The binder covers a patch of the sulfurtransferase TusE homolog made up of one helix, the loop that follows it, and a loop near the start of the chain. The patch mixes nonpolar side chains with charged ones, mostly glutamates.

Target sequence: MTMEAVIANRPVEVNEQGYLLDMNQWDKEIARGIALEEGIELTDRHFEVLNYLRKEQESGTALSIRRVGKSGVVDIKEFYALFPEGPLKKASRIAGIPKPASCI

Starting minibinder, 94 residues: SPQEEEDRRAKRQVRQIIRIIKFLIRLLKKGTSPPETMRTLLSLFVRMVRALLRIIRPVAKYLEELARAVRGRSLDYEKIIRILTKMKAILEAE

Folding the sequences together gives this model.
Amino acid sequence: MTMEAVIANRPVEVNEQGYLLDMNQWDKEIARGIALEEGIELTDRHFEVLNYLRKEQESGTALSIRRVGKSGVVDIKEFYALFPEGPLKKASRIAGIPKPASCI
Amino acid sequence: SPQEEEDRRAKRQVRQIIRIIKFLIRLLKKGTSPPETMRTLLSLFVRMVRALLRIIRPVAKYLEELARAVRGRSLDYEKIIRILTKMKAILEAE
């Protein structure tokens, strides 16, 4: 089911769970708008991780907290610090990629 | 019913705006965010509330005051916190 939401004062298409349906709707302002909803202030370090996640999604790589932690981009401890309480779910939503199959 | 669903959506939006206000006040009091980052976040918040017709009506004057404060040459953190606190109180009373 396709829903329309307004993020950063722009209409975007999302699923019922609030994930962007098209990765091309995304830019830094959309990311900051979603992060504001999650109560997260995005820093350059956040964007490094978000860009990594987007690149992996474009490659068709299945994401998990374990794979992110082994990426060399961010370790698990820092990943939880950047995106508290469900880092993969939050980071995926903020990155404008689909909800991960496993999002602990 | 369509009316019940609209009411639930409005209540969710009010709770979300209150959470965002608390987050913004926390950042302002901490004072460690770069000023341009704070201006960006506050500007996004103003635009977000303006898009929410149900929410904007009771806080409209304070939102206008916030918008003016955000456009200032420098950000007056104490004034912005006072405005946000007033908006939060109004929304909590709803």

All structures and binding changes here are computed, not measured. Each variant is built on and compared with the reference, the best design so far. Residues belong to the binder unless marked as the target's.

Q: Is predicted binding increased, decreased or unchanged by I20F?

A: Greatly decreased. I20, in helix 1, rests against target L36, whereas the phenylalanine variant cannot be placed reliably. The site may need isoleucine's particular shape.

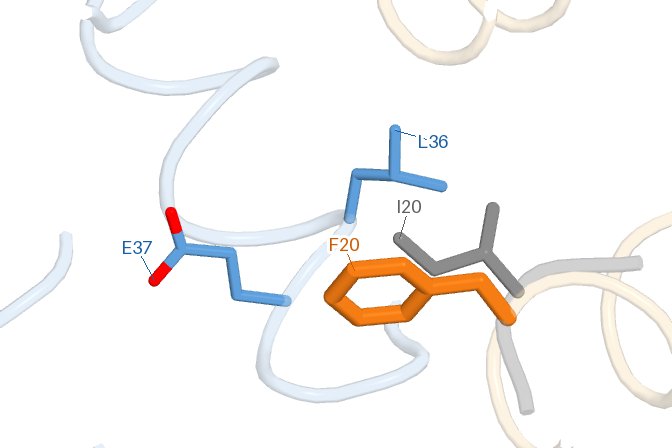
I20F, with the old side chain gray, the new one orange, and target L36 and E37 blue. In every panel, a dashed line is a polar contact in that particular model; the text counts only contacts that most of the models share.

Q: How would you characterise the computed outcome of F45W?

A: Impaired binding. F45, in helix 2, only grazes target L36, and with tryptophan the binding arrangement becomes uncertain. So slight a contact does not explain the loss.

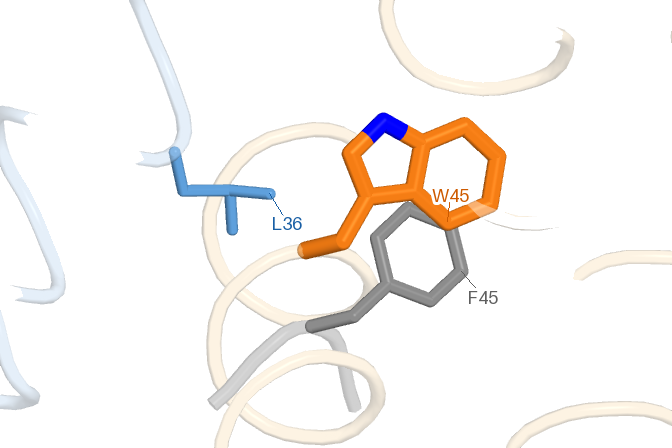
F45W beside target L36.

Q: What would you expect L44S to do to binding strength, if anything?

A: Probably weaken it. L44, in helix 2, lies against target A8 and R32. The variant has no dependable placement, perhaps because small, polar serine cannot supply that nonpolar packing.

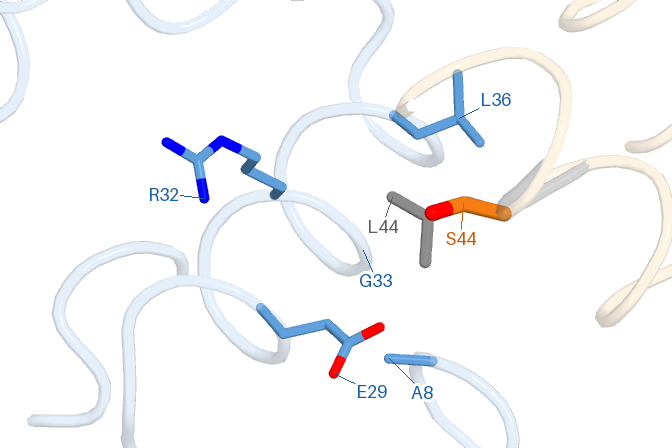
L44S overlaid on the reference pose, with target A8, R32 and L36.

Q: Going by the predictions, would I regret ordering F23H?

A: Probably; modelled binding gets worse. F23, in helix 1, spans target L36, G39, I40 and E41. Histidine leaves the complex ill-defined, suggesting that a smaller, more polar ring suits this stretch poorly.

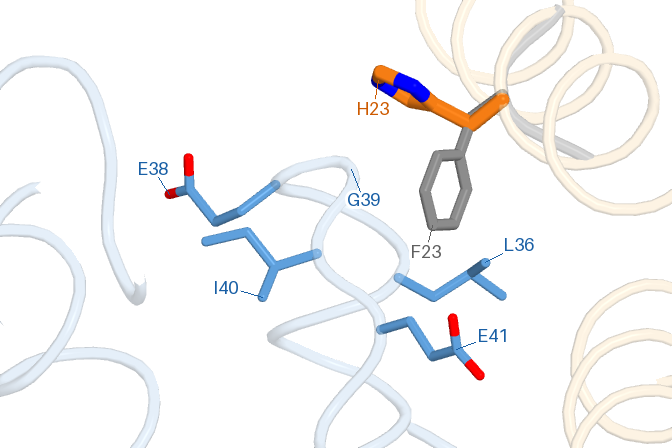
F23H overlaid on the reference pose, with target L36, G39, I40 and E41.

Q: Does R47P weaken or strengthen predicted binding?

A: It strengthens it, and this variant becomes the reference. R47, in helix 2, touches target N9 and forms a salt bridge with target E29. Proline keeps only the former contact, while L44 gains one with target G33. A compact side chain may let the helix settle better, outweighing the lost charge pair.

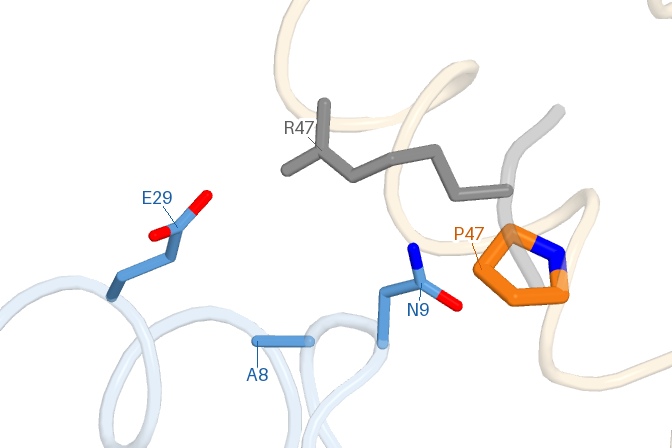
R47P with target A8, N9 and E29.

Q: Is the Q16L variant expected to keep, gain or lose binding?

A: It is likely to lose a great deal. Q16, in helix 1, hydrogen-bonds to the backbone of target E37. Leucine's side chain cannot make that bond, which may be why no convincing complex emerges.

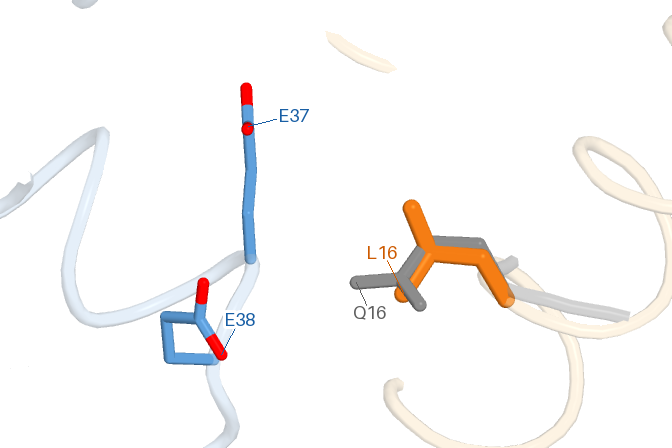
Q16L overlaid on the reference pose, with target E37 and E38.

Q: Would you classify modelled binding after F45S as increased, decreased or unchanged?

A: Sharply decreased. F45 makes only glancing contact with target L36, yet serine leaves the binder's position in doubt. Since larger and smaller replacements both fare worse, phenylalanine may support the binder's own helix packing.

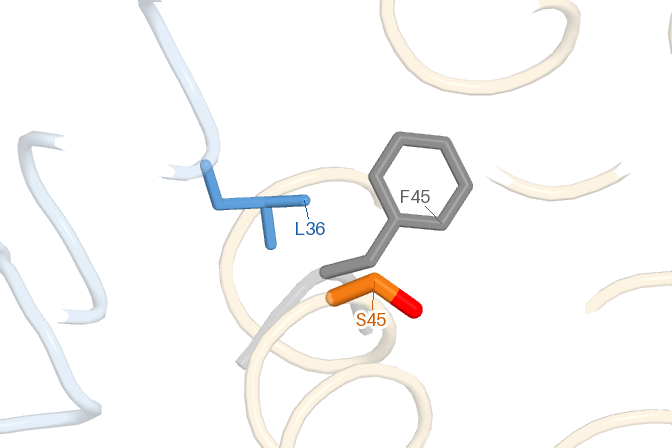
F45S beside target L36.

Q: What is the predicted binding outcome of F23Y?

A: Severely impaired binding. Phenylalanine's fit along target L36, G39, I40 and E41 gives way to an uncertain arrangement. Tyrosine adds only a hydroxyl, so the site may lack room or a hydrogen-bond partner for it.

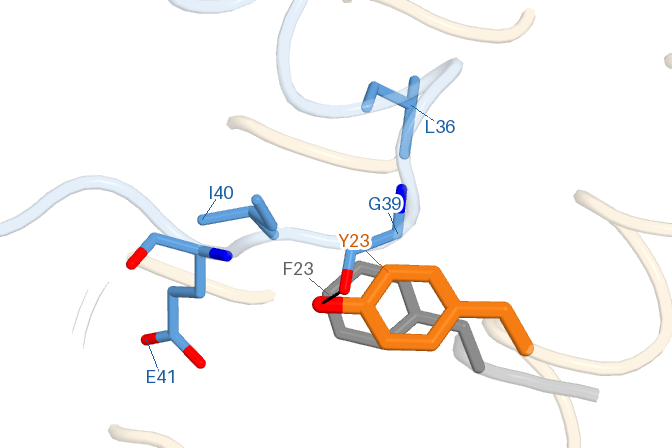
F23Y with target L36, G39, I40 and E41.

Q: What effect, if any, would you expect from I20Y?

A: Probably much weaker binding. Isoleucine sits against target L36, but the tyrosine variant finds no clear seat. As with phenylalanine, a broad ring seems to be the wrong shape here.

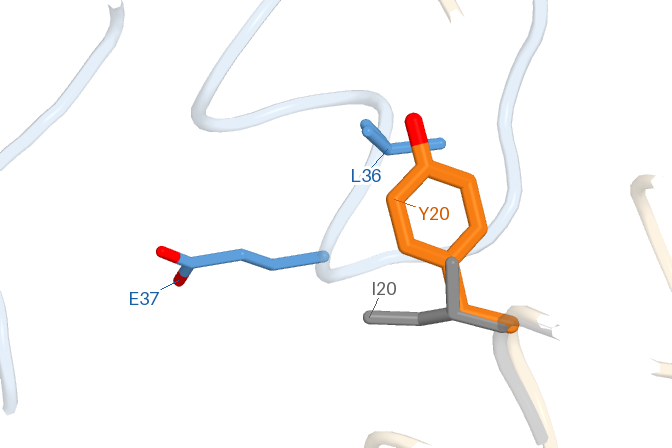
I20Y overlaid on the reference pose, with target L36 and E37.

Q: Is L41M a substitution I'd regret ordering?

A: No, it greatly improves predicted binding and joins R47P in the reference. L41, in helix 2, hardly reaches target L36, whereas methionine lies against target E41. Its longer, flexible chain plausibly reaches the nonpolar stem of that glutamate. The gain comes even though L44 loses contact with target G33.

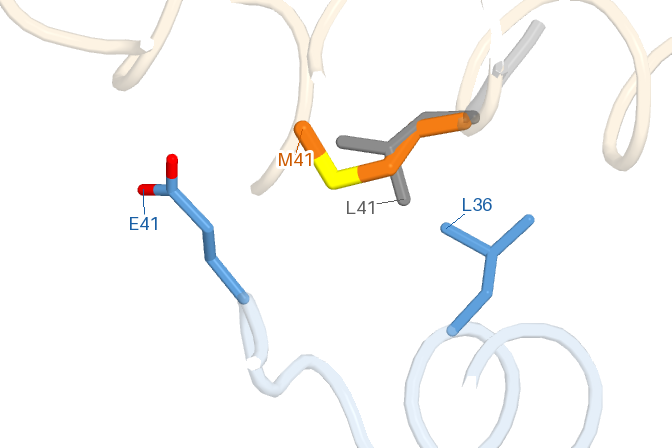
L41M with target L36 and E41.

Q: Does P34K weaken or strengthen computed binding?

A: Neither; it is about steady, and the reference keeps proline. Both residues merely brush target E41 from a binder loop, and lysine's positive charge yields no salt bridge.

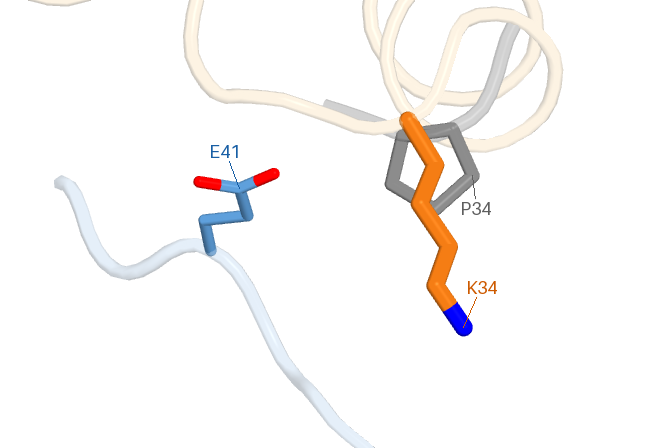
P34K beside target E41.

Q: Should I expect L24Y to keep, gain or lose binding?

A: Expect a large loss. L24, in helix 1, has only marginal contact with target L36, and the variant has no trustworthy placement. The contacts do not explain this, though tyrosine might crowd the binder's own helices.

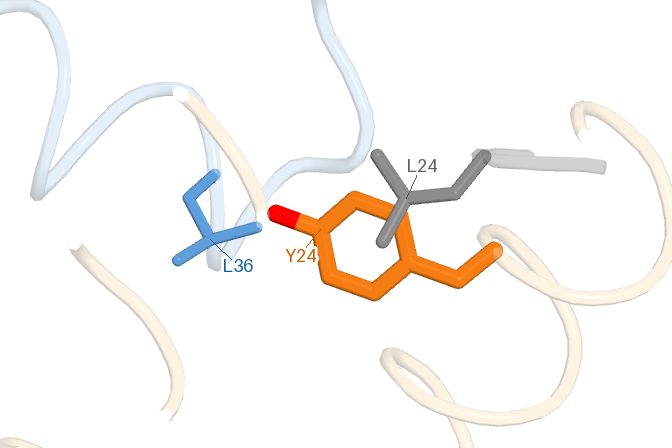
L24Y beside target L36.

Q: Does F23I leave predicted binding increased, decreased or unchanged?

A: Greatly decreased. Phenylalanine covers target L36 and the loop from target G39 to E41, while isoleucine gives no well-defined complex. Being nonpolar is apparently not enough without the flat ring.

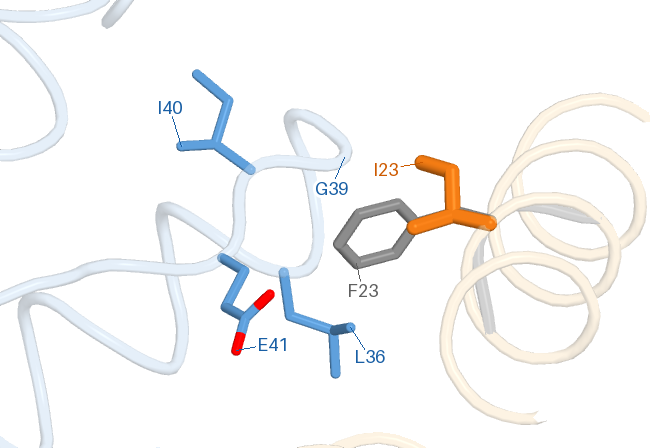
F23I overlaid on the reference pose, with target L36, G39, I40 and E41.

Q: How would you describe the modelled outcome of I20L?

A: Heavily impaired binding. Isoleucine meets target L36, but leucine lies against target E37 instead. The two are isomers, so the position of the branch seems to decide whether the side chain fits its nonpolar partner.

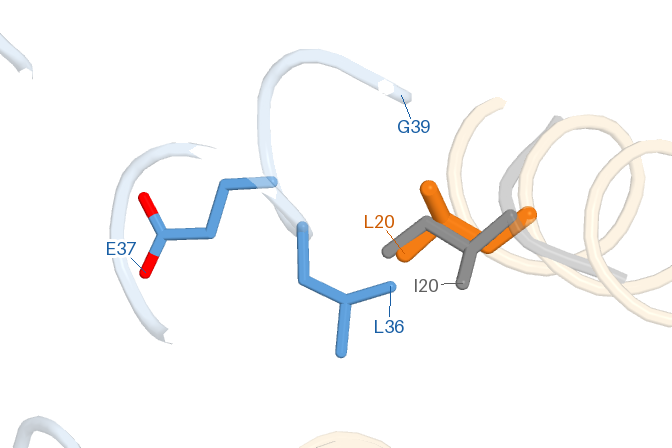
I20L with target L36, E37 and G39.

Q: What do you expect P47T to do to binding strength?

A: Probably next to nothing, so proline stays. In the current reference P47 only skims target N9. Threonine meets it more fully, and L44 regains target G33. The tie suggests that compactness matters more here than proline's ring.

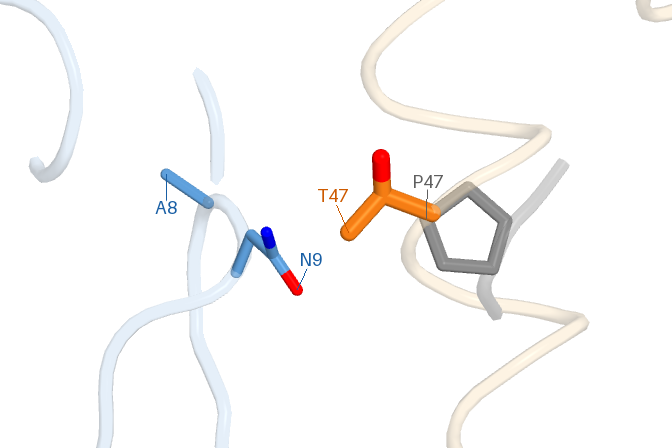
P47T with target A8 and N9.

Q: Would I regret ordering L44V, binding-wise?

A: Not really; predicted binding is about unchanged, and leucine stays. Valine keeps target A8 and trades target R32 for L36. Q16, M41 and A51 gain packing against target E37, L36 and V6 respectively, while M48 loses target L36. These shifts appear to cancel out.

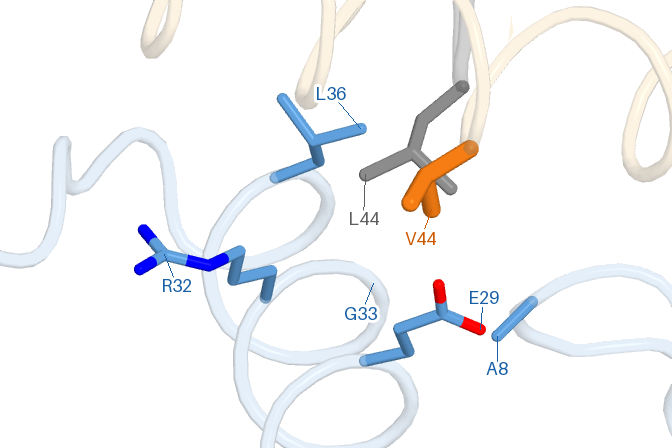
L44V with target A8, R32 and L36.

Q: Is T37N predicted to weaken or strengthen binding?

A: To strengthen it, and the substitution enters the reference. T37, in helix 2, leans against target E41, whereas asparagine hydrogen-bonds to it. The amide is a good donor and reaches farther than threonine's hydroxyl, which likely accounts for the gain.

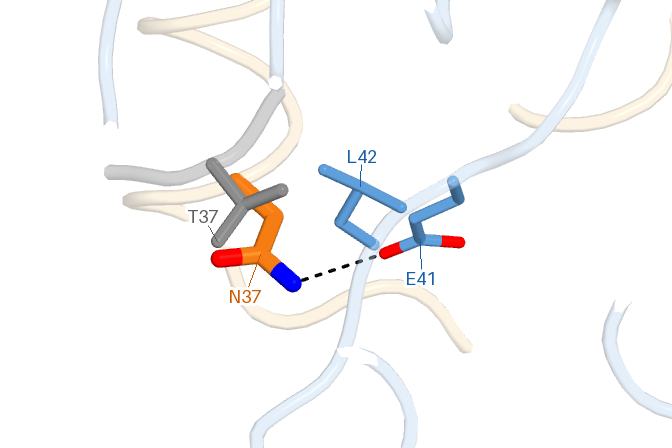
T37N with target E41 and L42.

Q: Is the A51H variant expected to keep, gain or lose binding?

A: It is likely to lose heavily, so alanine stays. Neither residue at this helix 2 position makes consistent contact with the target, leaving the result unexplained. Histidine may be too bulky for its surroundings.

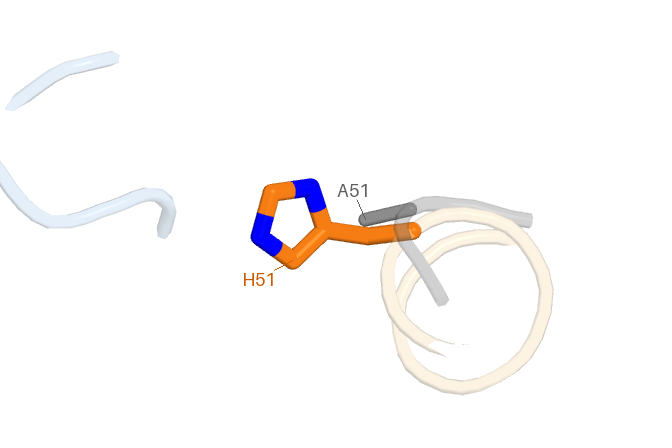
A close-up of A51H.

The best design overall carries R47P, L41M and T37N. It has a confidently modelled interface and is predicted to bind far better than the start.

Its sequence: SPQEEEDRRAKRQVRQIIRIIKFLIRLLKKGTSPPENMRTMLSLFVPMVRALLRIIRPVAKYLEELARAVRGRSLDYEKIIRILTKMKAILEAE

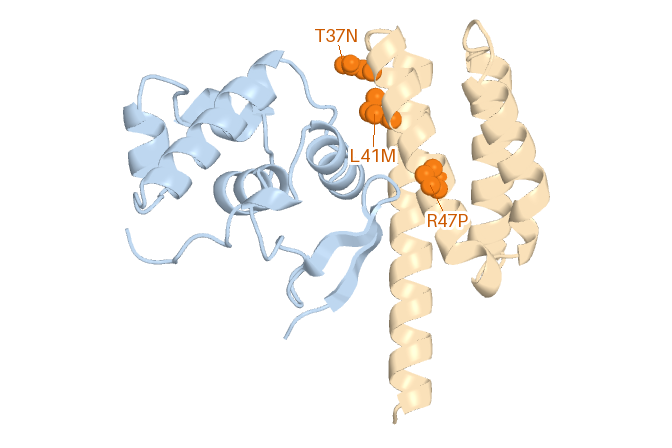
The final complex, with the target pale blue, the binder pale orange, and side chains that differ from the start as orange spheres.

The predictions favor closely fitted nonpolar side chains around target L36: isoleucine at binder position 20 and phenylalanine at 23, with M48 alongside. Glutamine at 16 adds a hydrogen bond to the backbone of target E37. Target E41 is the other focus, with packing from F23 and a methionine at binder position 41, and hydrogen bonds from S33 and an asparagine at binder position 37. Facing target A8 and N9, the favored choices are nonpolar leucine or valine at 44 and compact proline or threonine at 47.

The same predictions argue against aromatic rings or leucine at 20, histidine, tyrosine or isoleucine at 23, leucine at 16, serine at 44 and arginine at 47. They also favor keeping L24, F45 and A51, where every substitution tried lowers computed binding although these residues have little or no contact with the target.